The target is an EthD domain-containing protein: MHDLYVLYNQPQDRESFDRHYTSKHIPLVRQLPLLQDFTWGKVAADAPDAHYLVARLTYASKADADNSLASVAGRASVQDLENFAQAGATVLNVPRERQE

The starting nanobody, numbered sequentially along its chain: QVQLVESGGALVQPGGSLRLSCAASGFTFSRLSVRWYRQAPGKEREWVAAIRSGGGDTTYEDSVKGRFTISRDDARNTVYLQMNSLKPEDTAVYYCAALGFLMEISEDAGVFKMHWGQGTQVTVSS

A model of the two together, with the target as the first chain:
């Protein structure tokens, strides 16, 4: 399993971020090919330098994540970031470990 | 790595016109949102205009609507700001900025952020 974590920085306008994320961005992410799971949540800490929202996108492998991002739907999802994530975001590739 | 170089800043009389250019090297603008900001002495940097990635849709701050036009020439990897009917209040350093990823996310960690040029001085005075 391979996860993409998206760590969003604190937006200037949280209400605008939330509206766009829910109504526009989430539907685009759901069109991603090869995506096995998609979850997100707001970070409980409310400090100026804390992340605002964390999303996790789960794939069977890194190759699947790469192919998903290179697709038309992948490019559309990345392009949409400019509409709500102007404060910045970090995308992490995480090969998942598990306890036996 | 993104390198942005602004040019075209000058001294101009009120009512005059200027065209600013923002040239990119090391990547292509076509997948990035490009924006112009300005900063007058002693003031915070403020957004002026934006042109979206892909489709080229444009937006403007209210005080420049109808006077300024942002455009892109993806073949020349350049974004422009055409400034008409210039006022003394438009005096500032103008910055080009690109919003997006520099490299493919598939390499290591991807950082989506604003990438800034060094600025070009525009002075509007008689």
């Amino acid at each position: 399993m391979h996860d993409l974590y998206v760590l969003y920085n604190q937006p200037q306008d949280r209400e605008s971020f939330d509206r766009h994320y829910t109504s526009k961005h989430i539907p685009l992410v759901r069109q991603l090919p090869l995506l096995q799971d998609f979850t997100w949540g707001k970070v409980a800490a409310d400090a100026p330098d804390a992340h605002y929202l964390v999303a996790r996108l789960t794939y069977a492998s890194k190759a699947d994540a790469d192919n998903s991002l290179a697709s038309v739907a992948g490019r559309a999802s990345v392009q949409d970031l400019e509409n709500f994530a102007q404060a910045g975001a970090t995308v992490l590739n995480v090969p998942r470990e598990r306890q036996e | 790595q993104v390198q942005l170089v602004e040019s075209g800043g000058a001294l101009v009389q009120p009512g005059g016109s200027l065209r600013l250019s923002c040239a990119a090297s090391g990547f292509t603008f076509s997948r990035l949102s490009v924006r112009w900001y300005r900063q007058a002495p002693g003031k915070e940097r403020e957004w002026v205009a934006a042109i979206r990635s892909g489709g080229g849709d444009t937006t403007y701050e209210d005080s420049v609507k109808g006077r300024f036009t942002i455009s892109r020439d993806d073949a020349r990897n350049t974004v422009y700001l055409q400034m008409n009917s210039l006022k003394p209040e438009d005096t500032a350093v103008y910055y080009c900025a690109a919003l997006g990823f520099l490299m493919e996310i598939s390499e290591d960690a991807g950082v989506f952020k604003m990438h800034w040029g060094q600025g070009t001085q525009v002075t509007v005075s008689s």

All structures here were computed rather than measured, as was each verdict on whether an edit strengthened, weakened or preserved binding.

## Trial 1: F to Y at position 101

The binder's F101, in CDR3, lay against the target's V78, L81 and V91. Changing it to Y made for a worse predicted binder. The new ring still reached V78 and V91 but lost L81, probably because a polar hydroxyl is awkward to accommodate in such a greasy patch. The parent kept F101.

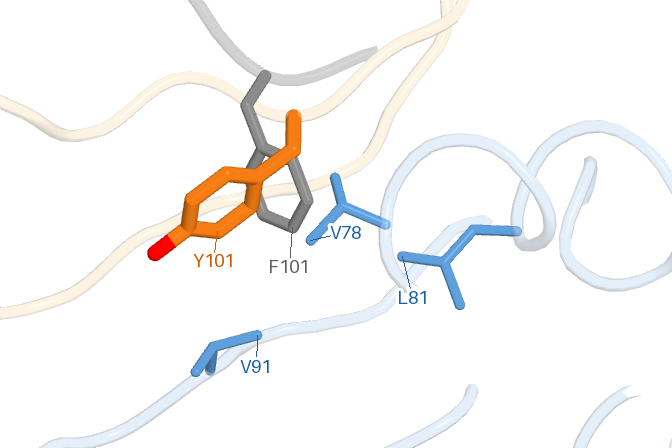
F to Y at position 101, with the old side chain in gray, the new one in orange and the target's V78, L81 and V91 in blue. The close-ups each come from a single predicted structure, whose polar contacts are dashed; some don't hold up in repeat predictions, and the text doesn't count them.

## Trial 2: D to F at position 108

D108 in CDR3 made a backbone hydrogen bond to the target's N93. With F there, predicted binding stayed put, so the parent was unchanged. F108 bonded to N93 backbone to backbone, and its ring apparently found nothing useful to rest on.

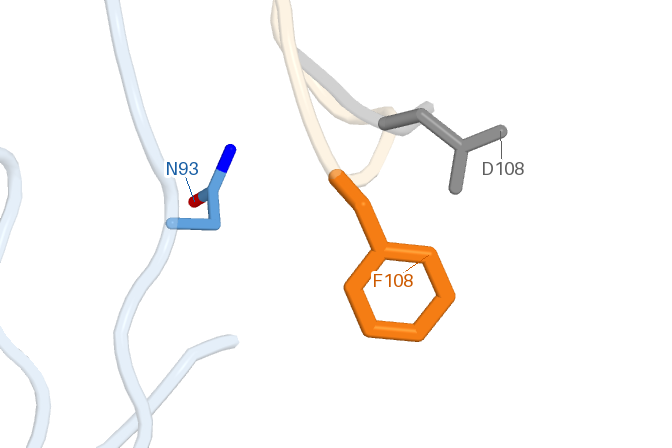
D to F at position 108, beside the target's N93.

## Trial 3: S to H at position 33

S33 in CDR1 sat against the target's E82. The change to H decreased the predicted affinity and was dropped. H33 kept that contact and even added a hydrogen bond to E82, so the contacts don't explain the loss. Crowding by the larger ring is one possibility.

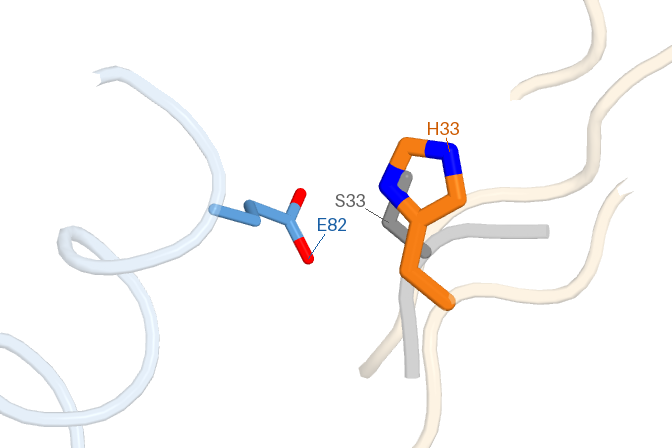
S to H at position 33, with the target's E82.

## Trial 4: F to R at position 112

F112 in CDR3 nestled among the target's L81, E82, A85 and A89, and its backbone was hydrogen bonded to that of A89. The R variant showed far poorer predicted binding and was rejected. It could not be placed reliably on the target, likely because a charged, flexible side chain is a poor substitute for a ring in this largely nonpolar site.

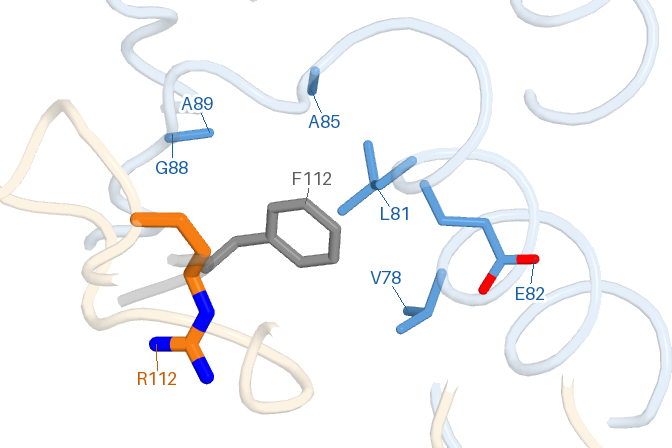
F to R at position 112, laid onto the parent's pose, with the target's L81, E82, A85 and A89.

## Trial 5: G to A at position 110

G110 in CDR3 shared a main-chain hydrogen bond with V91, on a strand of the target. After the edit to A, the binder was predicted to hold on more tightly than the parent did, and it became the new parent. The contact itself was unchanged. Alanine may help by restricting the backbone, which lowers the cost of ordering it against the strand.

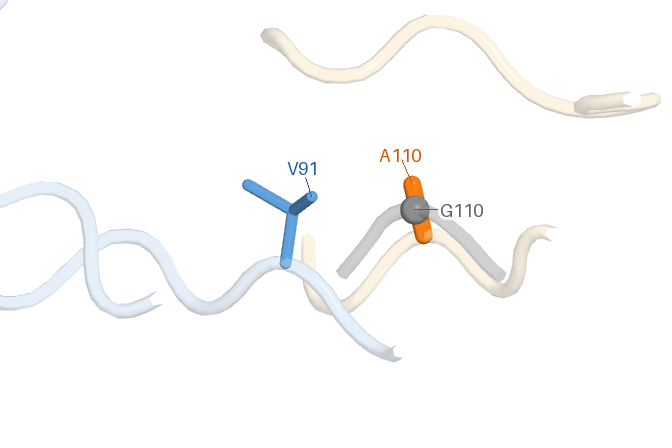
G to A at position 110, next to the target's V91.

## Trial 6: F to V at position 101

This edit replaced the binder's ring on the target's V78, L81 and V91 with a short, branched side chain. The variant was predicted to bind far more loosely, and F101 stayed. No dependable bound arrangement emerged. Taken with the Y result, this suggests that the patch needs both reach and a nonpolar tip.

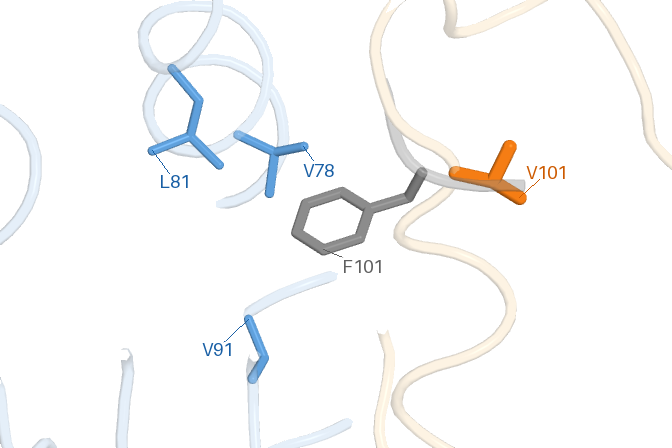
F to V at position 101, with the target's V78, L81 and V91.

## Trial 7: D to G at position 108

The binder's D108, with its backbone hydrogen bond to the target's N93, lost its side chain altogether. That made for a better predicted binder, and G108 was carried forward. The bond to N93 remained. Since F also removed the charge and brought no gain, the likelier explanation is that glycine allows a backbone shape that suits this part of the loop.

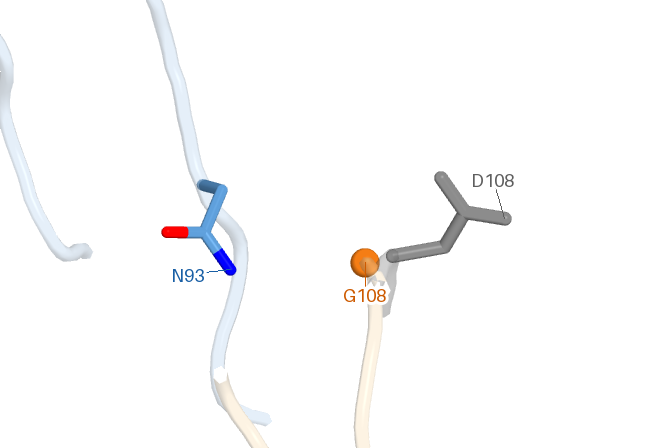
D to G at position 108, near the target's N93.

## Trial 8: L to K at position 99

L99 in CDR3 rested on the target's E82 and Q86. With K in its place, predicted binding went down sharply, and the edit was discarded. The modelled complex was too uncertain to read contacts from. Lysine near glutamate looks attractive, but leucine probably supplies a snug nonpolar fit where a charge would be costly to bury.

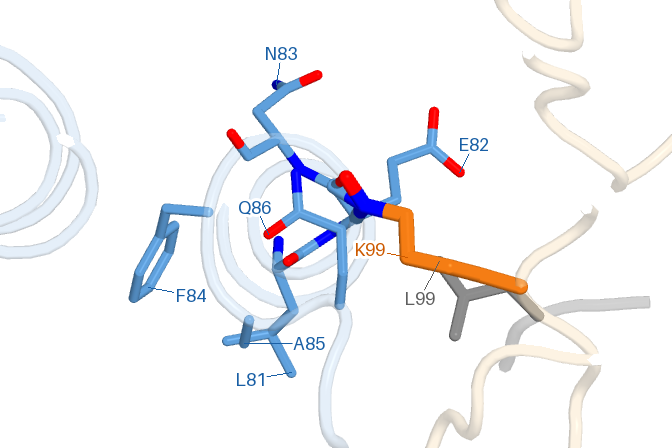
L to K at position 99, with the target's L81 through Q86.

## Trial 9: A to W at position 110

The binder's A110 was paired through its backbone with the target's V91. The change to W decreased the computed affinity, so A110 stayed. The V91 bond survived, and the binder's G108 gained a main-chain pairing with the target's N93. However, the binder's I105 lost its contacts with the target's L69, V91 and N93, which suggests that the bulky indole displaced that part of the loop.

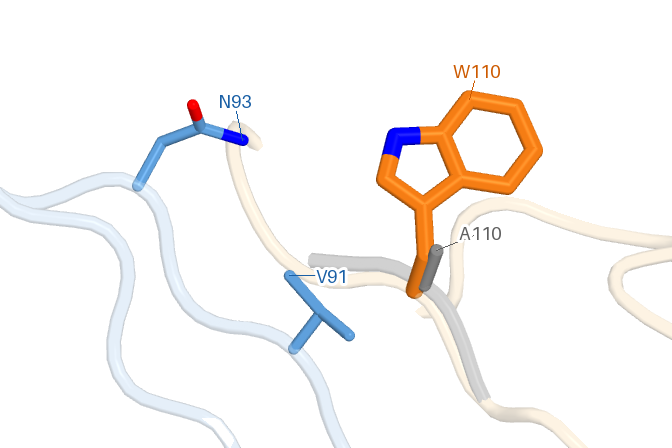
A to W at position 110, with the target's V91 and N93.

## Trial 10: R to S at position 52

R52 in CDR2 lay against the target's E82, formed a salt bridge with it and hydrogen bonded to N83. The S variant showed essentially unchanged predicted binding and was not adopted. S52 only grazed E82. The arginine's polar contacts may have been worth little overall, as often happens when water competes for the same groups.

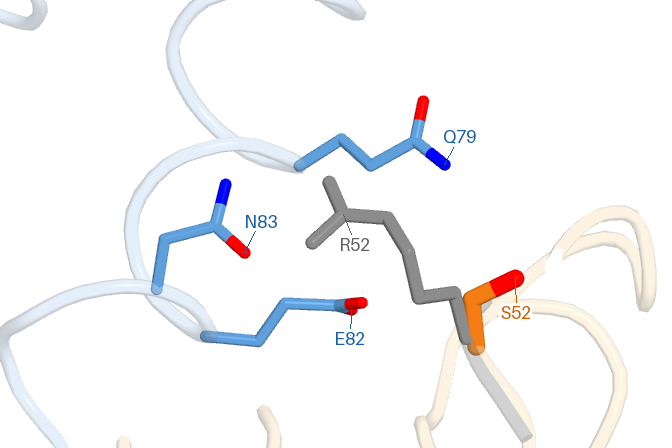
R to S at position 52, with the target's Q79, E82 and N83.

## Trial 11: A to V at position 109

A109 in CDR3 only brushed the target's V91 and L92. After the edit to V, the binder was expected to hold on about as tightly as the parent, which was retained. V109 made fuller contact with L92, and the binder's G108 paired backbones with the target's N93, but these additions seemingly brought little net benefit.

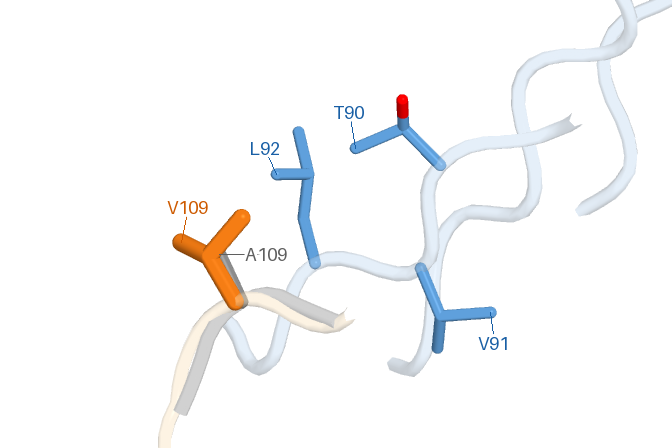
A to V at position 109, alongside the target's T90, V91 and L92.

## Trial 12: R to K at position 52

This edit preserved the positive charge of the binder's R52, which engaged the target's E82 and N83. The variant was predicted to bind much like the parent, so R52 remained. K52 kept the packing against E82 and the hydrogen bond to N83 without the salt bridge, again suggesting that the bridge was dispensable.

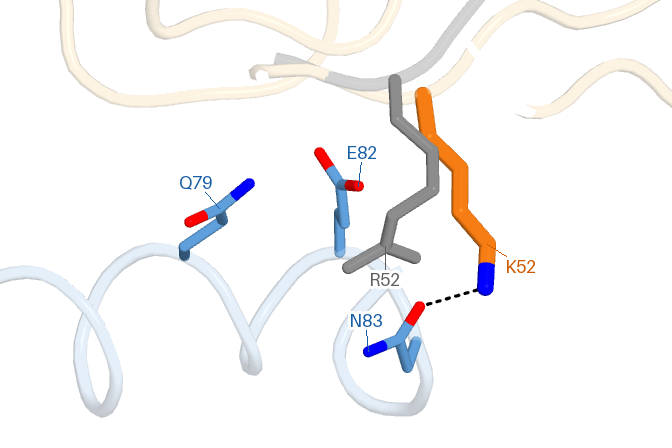
R to K at position 52, near the target's Q79, E82 and N83.

## Trial 13: R to N at position 52

Here the binder's arginine on the target's E82 and N83 became a short, neutral amide. That made for an essentially unchanged binder in the prediction, and the parent stood. N52 hardly reached E82, and the binder's S53 lost its backbone hydrogen bond to the target's Q79. Position 52 thus appeared tolerant of changes in both length and charge.

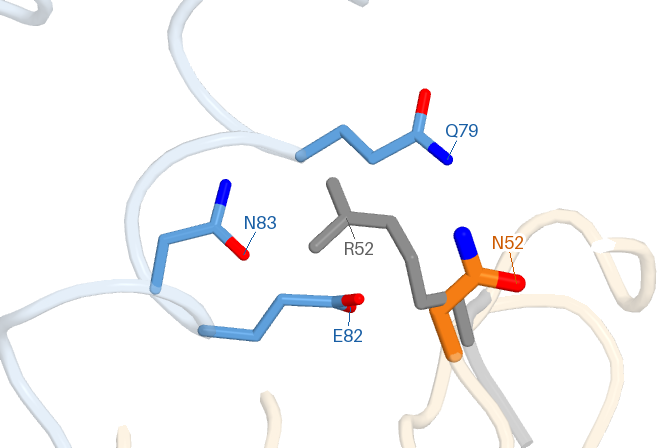
R to N at position 52, beside the target's Q79, E82 and N83.

## Trial 14: L to F at position 32

L32 in CDR1 had no lasting contact with the target. With F there, predicted binding went up, and the variant became the parent. F32 also stayed off the target, but the binder's R35 gained a hydrogen bond to the backbone of the target's E82. The ring may have acted indirectly, by settling CDR1 and its neighbours.

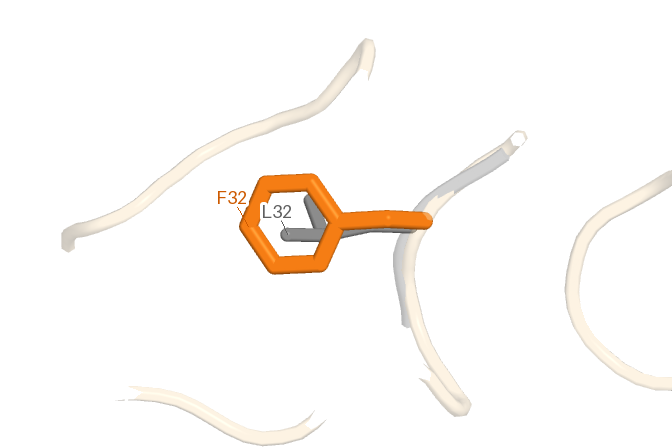
L to F at position 32, with no target residue close enough to draw.

## Trial 15: M to D at position 103

M103 in CDR3 did not consistently touch the target. The change to D did not appreciably alter the predicted affinity and was not kept. D103 likewise found no partner, although the binder's G108 gained a main-chain pairing with the target's N93. The side chain probably faces solvent, where a charge is easily tolerated.

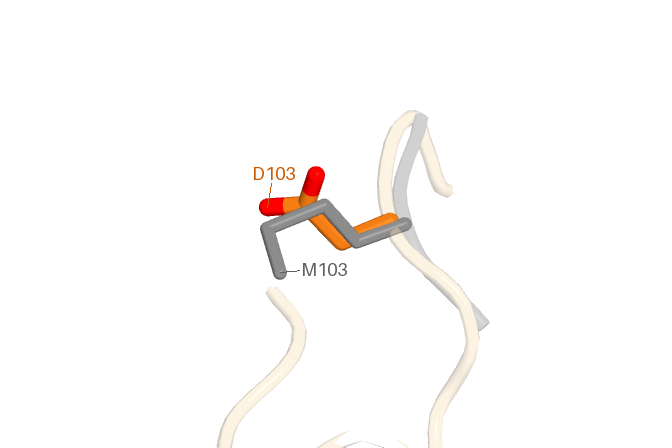
M to D at position 103, with no target residue within drawing range.

## Trial 16: V to M at position 34

V34 in CDR1 also lacked a persistent target contact. The M variant showed better predicted binding and was carried forward. M34 did not engage the target either, but the binder's R52 gained packing against the target's Q79 and E82, while the binder's R35 lost its bond to E82. That exchange doesn't clearly explain the gain, and better filling of the nanobody's interior is only a guess.

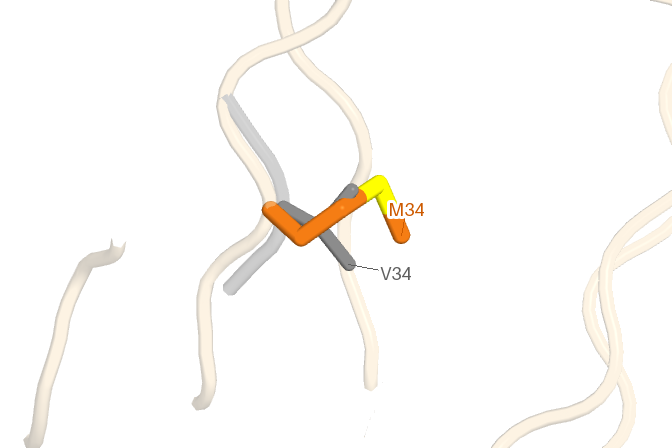
V to M at position 34, with no target residue near enough to show.

## Trial 17: M to P at position 114

M114 in CDR3 made only glancing contact with the target's Q86. After the edit to P, the binder was predicted to hold on far more loosely than the parent, so M114 stayed. P114 still skimmed Q86, leaving the drop unexplained by contacts. Proline restricts the backbone and removes its amide hydrogen, which may have distorted the stretch carrying the binder's F112.

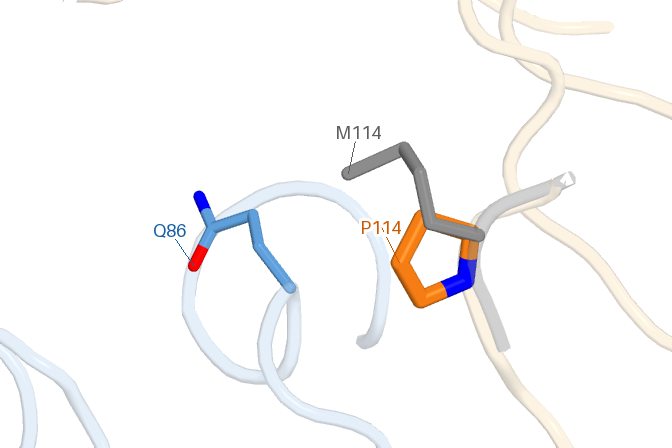
M to P at position 114, with the target's Q86.

## What the predictions favor

The best design combined L to F at position 32, V to M at position 34, D to G at position 108 and G to A at position 110, and it was predicted to bind far better than the start.

Its sequence: QVQLVESGGALVQPGGSLRLSCAASGFTFSRFSMRWYRQAPGKEREWVAAIRSGGGDTTYEDSVKGRFTISRDDARNTVYLQMNSLKPEDTAVYYCAALGFLMEISEGAAVFKMHWGQGTQVTVSS

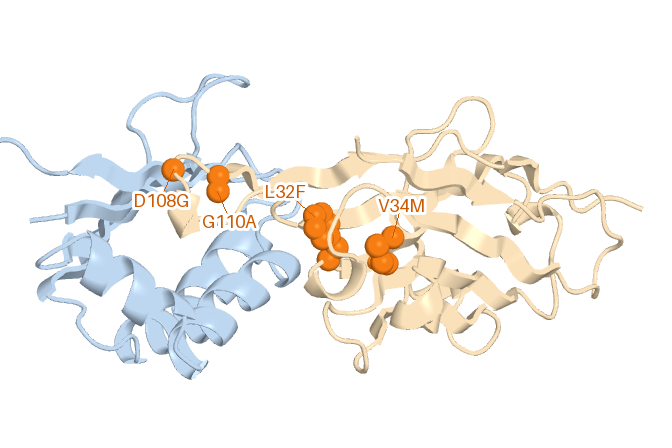
The whole final complex, with the target in pale blue, the binder in pale orange and the side chains that differ from the start as orange spheres.

The confidently modelled final interface relied mainly on nonpolar CDR3 side chains. The predictions favor F101 against the target's V78, L81 and V91, F112 among its L81, E82, A85 and A89, and L99 against its E82 and Q86. The binder's I105 was never edited, but its contacts with the target's L69 and V91 look worth protecting.

Backbone hydrogen bonds from binder positions 108, 110 and 112 ran along the target's strand at N93, V91 and A89, with G preferred at 108 and A at 110. Near the target's E82, a small S beat H at binder position 33, the untested S53 supplied hydrogen bonds, and position 52 accepted R, K, S or N. Away from the contact surface, the predictions favor the larger hydrophobic F32 and M34.

They argue against a positive charge at binder position 99 or 112, a shorter or hydroxyl-tipped side chain at 101, a bulky one at 110 and proline at 114.